# Swapping side chains on a minibinder for GspG

Our target is a type II secretion system protein GspG C-terminal domain-containing protein from Betaproteobacteria.

Target sequence: MVLMGAFLNRALFYQEQAEKTAMEQVAGSIQSALTLQYGQIITRGKPSDIDALEQDNPMNWMQKKPANYAGEFYDPMPLAVASGNWVFDLKSRELVYVLNNANYFKPGRDGKRWIRFRVTASREPSPLPSLQDAPPELTGLSFEPVEPYAWF

Starting minibinder: DDDDDDDNRREFRRRAQQILRWAFRFALHYFKKFAKRRFDDEDRRMLRRFIRFLKLFRRFLRRHGFDKLAKFANRLLNDLRRLVRLDFFRRAA

Backbone model:
């Protein structure tokens, strides 16, 4: 009985690891799509489109969306979204992954079994003295969790 | 699944090729401005941002195994670094 329990715990552990890996692979593909969106804006000479990119649904940048993308919802509740799915929150403009297996997950500030992601622009003051009063310069874009998450 | 990953990767390659075509035209624009002595601080700011992007993009292309595109990005990056050096020396004179 003790050996069977340890065996089942190990299987559940690997199953949840696989879910985390699959989620992170989707996030990585979205980061790749973001790089291409940014490159298009930079090379076309329209930097004002960066604000629109920050507010856009990242799933729109994918030719083939993940099978577990459930669409757009306004201010979704976790119970209204099937576990193991991505959704776009129209209120916060964040992409949300709702966990299916959360045995090794520590919920964030809202106590929910989900991870929220957004596009964030990085900006720095200009190093040129003649431009010190100018708006901060765009230095990059990232697709990253809204807050750090602890999963394992 | 694997078919979806291949489709997205092929689309990423097509978009990357187009971005590098636009990047070449963008770089040529700045070389022409430099040659005509119309290269100001706003151009320097834009060029700095563009060079920063090309470094990131070269890494992206290498990570995806788009080696021919990465070599093109690297050559373009080297050309733009030369422009930055020429601009520095011309201003110092």
């Amino acid at each position: 009985m003790v050996l069977m329990g340890a065996f089942l715990n190990r299987a559940l552990f690997y199953q949840e690891q696989a879910e985390k890996t699959a989620m992170e692979q989707v996030a990585g593909s979205i980061q790749s799509a973001l790089t291409l969106q940014y490159g298009q804006i930079i090379t076309r000479g329209k930097p004002s489109d960066i604000d629109a990119l920050e507010q856009d649904n990242p799933m729109n940048w994918m030719q083939k969306k993940p099978a577990n993308y459930a669409g757009e919802f306004y201010d979704p509740m976790p119970l209204a979204v099937a576990s193991g799915n991505w959704v776009f929150d129209l209120k916060s403009r964040e992409l949300v992954y709702v966990l299916n297996n959360a045995n090794y997950f520590k919920p964030g500030r809202d106590g929910k079994r989900w991870i929220r992601f957004r596009v964030t622009a990085s900006r720095e003051p200009s190093p040129l003295p003649s431009l010190q009063d100018a708006p901060p310069e765009l230095t990059g874009l990232s697709f990253e969790p809204v807050e750090p998450y602890a999963w394992f | 699944d694997d078919d979806d990953d291949d489709d997205n990767r092929r689309e990423f390659r097509r978009r990357a090729q187009q971005i590098l075509r636009w990047a070449f035209r963008f770089a040529l624009h700045y070389f022409k401005k430099f040659a005509k002595r119309r290269f100001d601080d706003e151009d320097r700011r834009m060029l700095r941002r563009f060079i920063r992007f090309l470094k990131l993009f070269r890494r992206f292309l290498r990570r995806h195994g788009f080696d021919k595109l990465a070599k093109f990005a690297n050559r373009l990056l080297n050309d733009l670094r030369r422009l930055v050096r020429l601009d520095f020396f011309r201003r110092a004179a």

Every structure and every effect on binding here is predicted by computation, not observed.

## Trial 1: phenylalanine in place of Leu61

We begin with phenylalanine in place of Leu61, on the binder's second helix, and the design ranks far lower. Leucine has no stable contact with the target, yet the variant cannot be placed reliably. Contacts don't explain this; perhaps the ring crowds the binder's own fold.

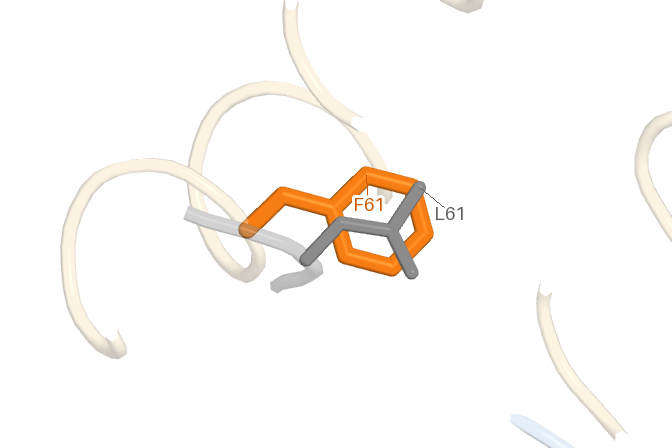
Phenylalanine in place of Leu61, in close-up colours of gray for old, orange for new and blue for target residues, none near enough here. Each close-up shows one of several predicted models, with close polar atoms joined by dashes; the discussion ignores those that don't recur across predictions.

## Trial 2: swaps at Asn8, Arg15 and Phe60

With glutamate in place of Asn8, glutamine in place of Arg15 and valine in place of Phe60, the design ranks far worse. Hydrogen bonds to the target's Gln37 and the backbone of Trp61 and Lys64 disappear. Where phenylalanine spans the target's Ser32, Thr35 and Leu36, valine reaches only Thr35. We can't single out one swap.

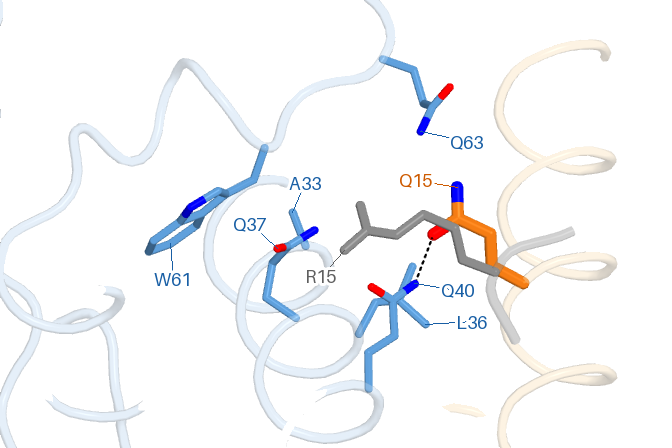
Glutamine in place of Arg15, with target Leu36, Gln37 and Trp61.

## Trial 3: swaps at Phe12, Ala23 and Phe50

Next come arginine in place of Phe12, proline in place of Ala23 and tyrosine in place of Phe50, together far inferior by the score. No dependable pose emerges. Proline could disrupt the first helix, and arginine brings charge where a ring meets the target's Ala33 and Leu36, but either explanation is a guess.

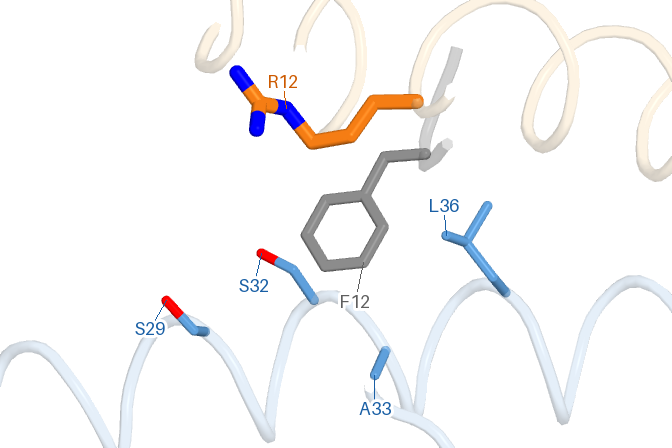
Arginine in place of Phe12, overlaid on the earlier pose, with target Ser32, Ala33 and Leu36.

## Trial 4: isoleucine in place of Phe26

Isoleucine in place of Phe26, on the first helix, ranks much lower. The ring only grazes the target's Ile42 and Thr43, so contacts hardly explain why the pose becomes uncertain. It may help hold the binder's helices together.

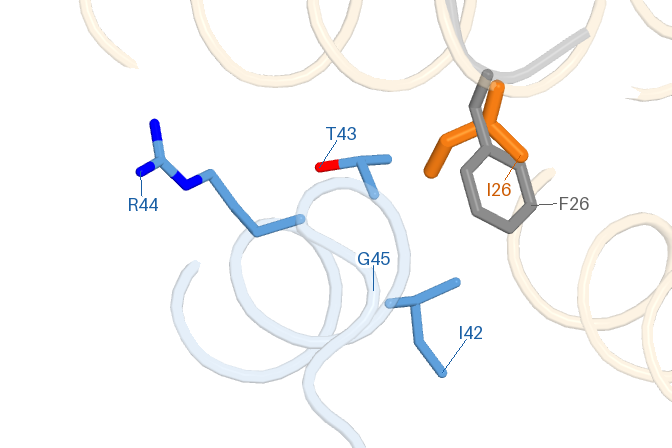
Isoleucine in place of Phe26, overlaid on the earlier pose, with target Ile42 and Thr43.

## Trial 5: glutamine in place of Arg15

On its own, glutamine in place of Arg15 ranks about level with the baseline. It still lies against the target's Leu36, and trades hydrogen bonds to Gln37 and Trp61 for one to Gln40. So trial 2 probably suffers from its other swaps, or their combination. We keep arginine.

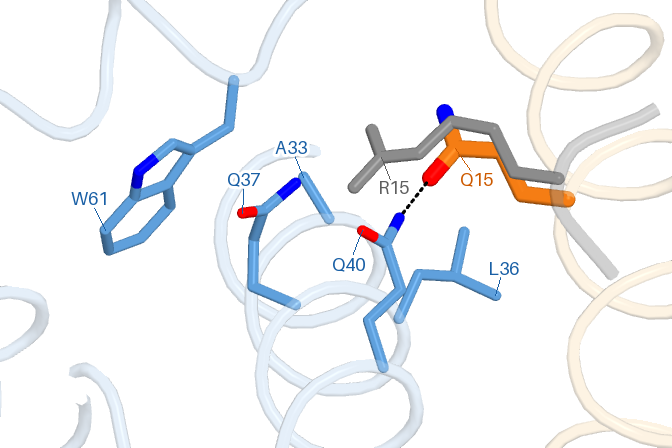
Glutamine in place of Arg15, with target Leu36, Gln37, Gln40 and Trp61.

## Trial 6: valine in place of Phe12

The ranking falls sharply with valine in place of Phe12. Phenylalanine covers the target's Ser32, Ala33 and Leu36; valine retains just Leu36. The binder's Asp4, Arg15 and Phe57 also lose contacts. Valine is a poor helix former, so the cost may reflect a disturbed first helix more than the missing ring.

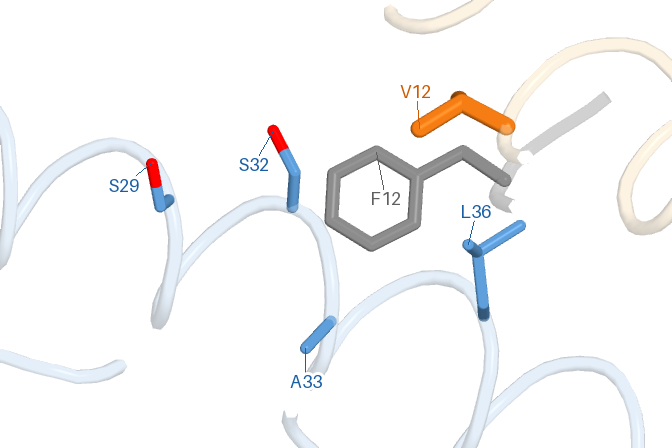
Valine in place of Phe12, with target Ser32, Ala33 and Leu36.

## Trial 7: serine in place of Asp41

Serine in place of Asp41, early in the second helix, ranks far worse. The hydrogen bond to the target's Ser130 goes, and the binder's Arg45 and Arg48 let go of Leu131 and Pro127 in the same target loop. That wider loosening may be what matters.

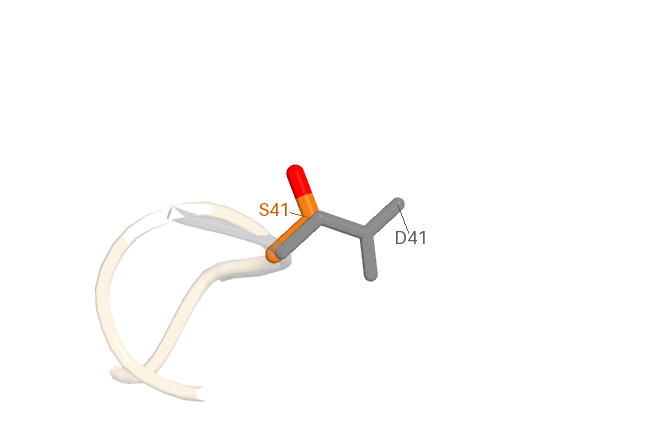
Serine in place of Asp41, the old binder overlaid on the new pose, with no target residue in range.

## Trial 8: arginine in place of Phe50

Arginine in place of Phe50 ranks higher, and becomes our baseline. Phenylalanine simply rests on the target's Ile42, whereas arginine hydrogen-bonds to the backbone of Ile42 and Thr43. These sit near the end of a helix, where exposed carbonyl oxygens plausibly welcome a positive donor. The binder's Phe53 also picks up the target's Thr43.

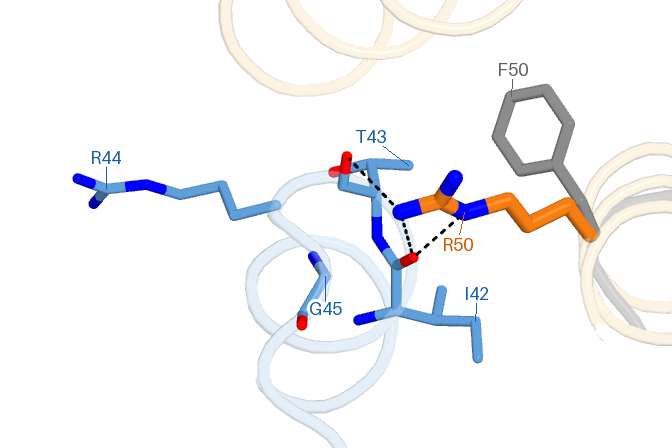
Arginine in place of Phe50, with target Ile42 and Thr43.

## Trial 9: glutamate in place of Arg81

Glutamate in place of Arg81 leaves the ranking essentially unchanged. Neither side chain, out on the third helix, holds a contact with the target, which likely explains why reversing the charge matters so little. The baseline stays.

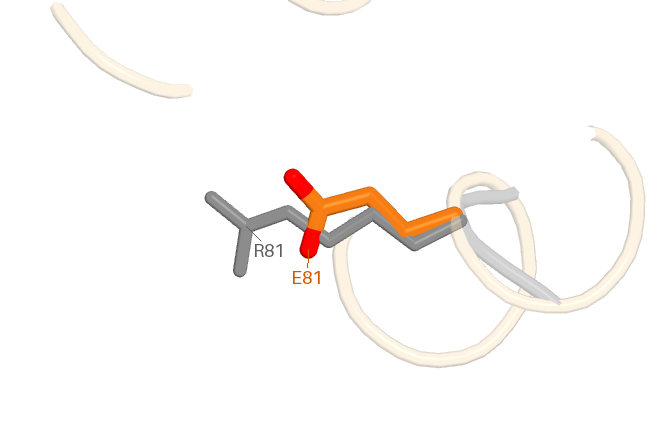
Glutamate in place of Arg81, with no target residue nearby.

## Trial 10: isoleucine in place of Phe60

By the score, isoleucine in place of Phe60 is inferior. It keeps the target's Thr35 but misses Ser32 and Leu36, while the binder's Asp7 and Asn8 lose contacts with the target's Lys64. Being hydrophobic seems insufficient here: the broad ring bridges neighbouring turns of the target helix.

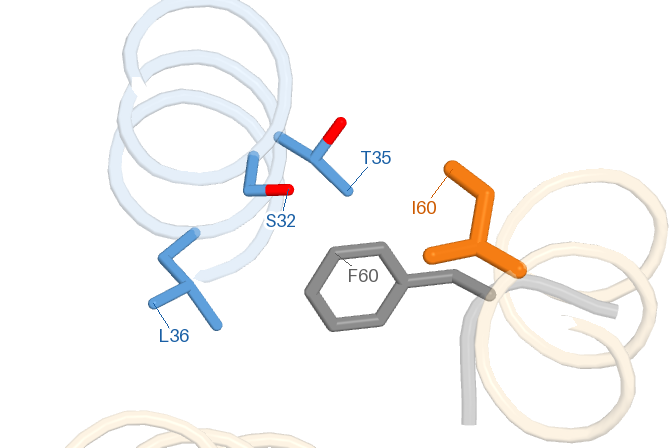
Isoleucine in place of Phe60, with target Ser32, Thr35 and Leu36.

## Trial 11: glutamine in place of Asp41

With glutamine in place of Asp41, the design ranks about the same and is not kept. Glutamine gives up the bond to the target's Ser130 and only brushes Leu128, so that bond looks dispensable here. Unlike with serine, the binder's Arg45 and Arg48 keep their contacts, though the baseline has changed since then.

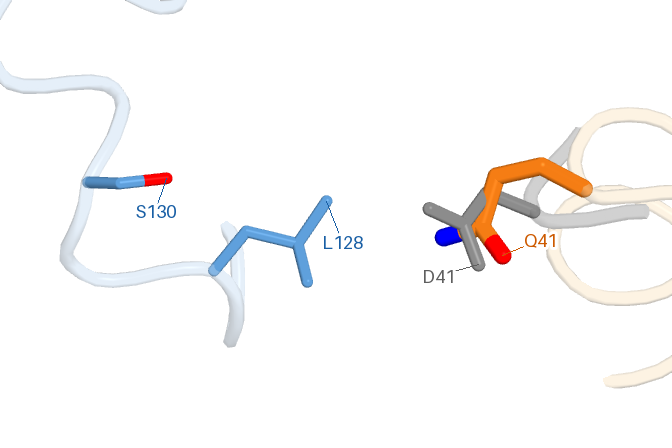
Glutamine in place of Asp41, with target Leu128 and Ser130.

## Trial 12: glutamine in place of His64

Glutamine in place of the binder's His64 ranks neither higher nor lower. Both hydrogen-bond to the target's Ser32, so an amide apparently does the ring's job at this end of the second helix. Histidine remains.

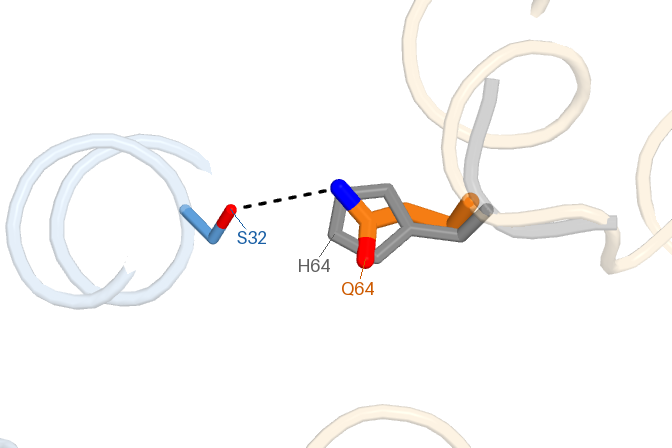
Glutamine in place of His64, with target Ser32.

## Trial 13: swaps at Asp4, Phe12 and Phe60

Now take tryptophan in place of Asp4, histidine in place of Phe12 and leucine in place of Phe60: the design ranks far lower, with no trustworthy pose. We remove the aspartate that pairs with the target's Lys64 and both phenylalanines touching its Ser32 and Leu36. Their separate costs are unknown.

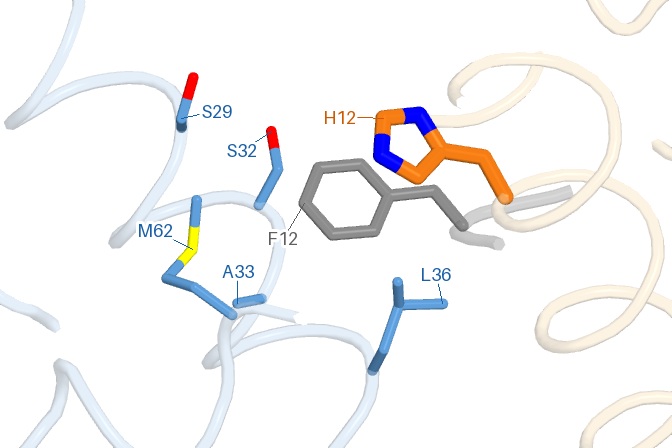
Histidine in place of Phe12, overlaid on the earlier pose, with target Ser32, Leu36 and Met62.

## Trial 14: asparagine in place of Arg52

Asparagine in place of Arg52 is on a par with the baseline. Arginine, on the second helix, forms a salt bridge with the target's Glu124 and leans on Thr139; asparagine holds neither. Perhaps water competes so well that the bridge adds little. We retain arginine.

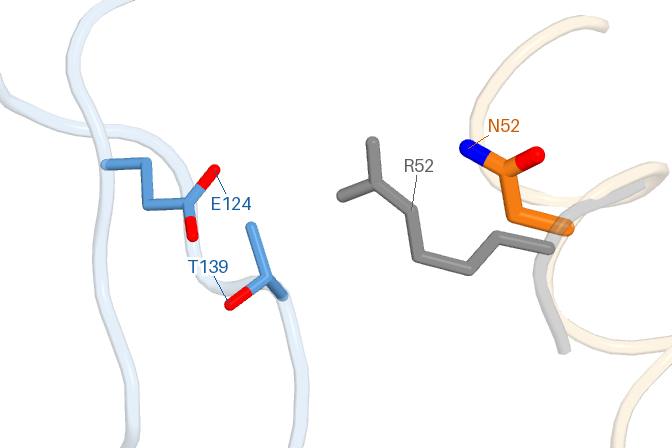
Asparagine in place of Arg52, with target Glu124 and Thr139.

## Trial 15: swaps at Glu11, Arg44 and Phe60

Threonine in place of Glu11, tryptophan in place of Arg44 and tyrosine in place of Phe60 rank much worse together. Threonine keeps the target's Gln63, and tryptophan settles against its Pro127 and Leu128. But tyrosine loses Ser32 and Leu36 and scarcely reaches Thr35. Its hydroxyl may fit poorly, though we haven't isolated it.

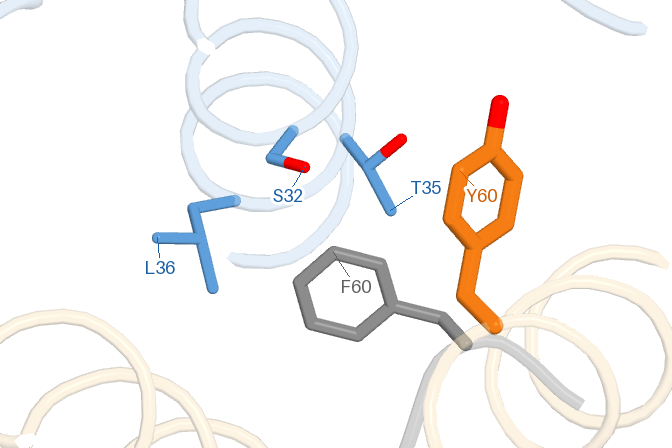
Tyrosine in place of Phe60, with target Ser32, Thr35 and Leu36.

## Trial 16: swaps at Asn8, Phe12 and Arg49

Valine in place of Asn8, serine in place of Phe12 and methionine in place of Arg49 prove superior by the score, and all are carried forward. Valine drops the backbone bonds to the target's Gln63 and Lys64, and serine just skims its Leu36. Methionine trades the target's Ile42 and a backbone bond to Leu138 for packing against Glu137 and Leu138. The binder's Asp41 also gains the target's Leu128 and Leu131.

A snugger second helix may offset the first helix's losses, but no single swap earns the credit. Evidently position 12 can do without a ring in this company.

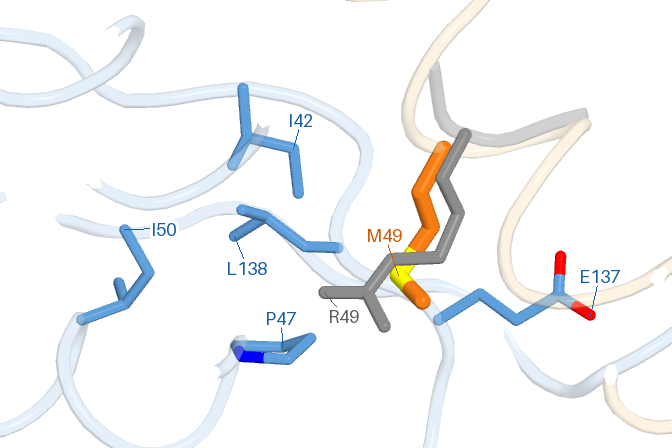
Methionine in place of Arg49, with target Ile42, Glu137 and Leu138.

## Trial 17: swaps at Arg15, Asp41 and Phe60

The design ranks lower with glutamine in place of Arg15, glutamine in place of Asp41 and valine in place of Phe60. Gln15 bonds to the target's Gln40 instead of Gln37, Gln41 retains only its Leu131, and Val60 only its Thr35. Each glutamine is neutral alone on an earlier baseline, so suspicion falls on valine, without proof.

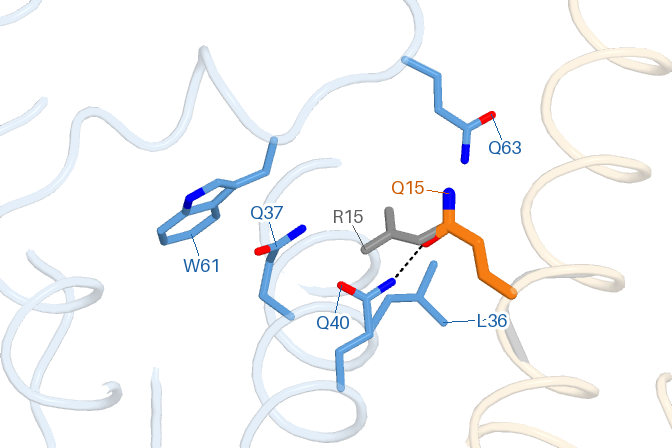
Glutamine in place of Arg15, with target Leu36, Gln37 and Gln40.

## What this target wants

The best design comes from trial 16 and carries Val8, Ser12, Met49 and Arg50. It ranks far higher than the start, with a confidently predicted interface.

Final sequence: DDDDDDDVRRESRRRAQQILRWAFRFALHYFKKFAKRRFDDEDRRMLRMRIRFLKLFRRFLRRHGFDKLAKFANRLLNDLRRLVRLDFFRRAA

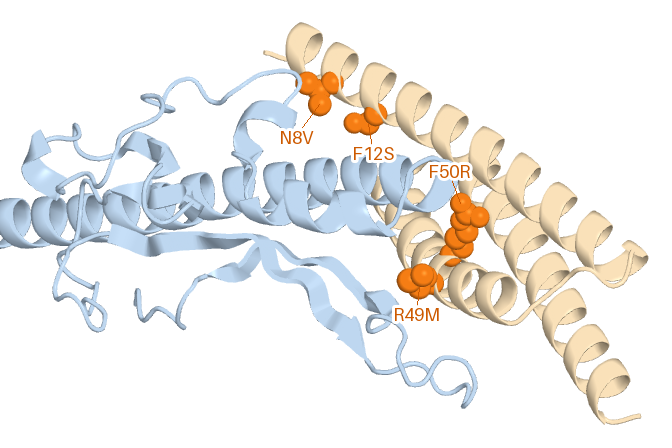
The final complex, target pale blue and binder pale orange, with changed side chains as orange spheres.

The predictions favor a hydrophobic face along the target helix from Ser32 to Thr43, supplied by the binder's Ile19, Trp22, Phe53, Phe57 and Phe60. Among these only position 60 is varied, and every design replacing its phenylalanine ranks lower. Position 50 favors arginine, offering a hydrogen bond to the backbone near that helix's end.

Alongside, the binder's Asp41, Arg45, Arg48 and Met49 hold the target's stretch from Ser126 to Leu138, mixing polar contacts with packing. Glutamine is tolerated at binder positions 15, 41 and 64, and the charges at 52 and 81 look optional.

The predictions argue against serine at 41, valine at 12, isoleucine at 26 and phenylalanine at 61. Those last two swaps remind us that a residue with little or no target contact can still be costly to change.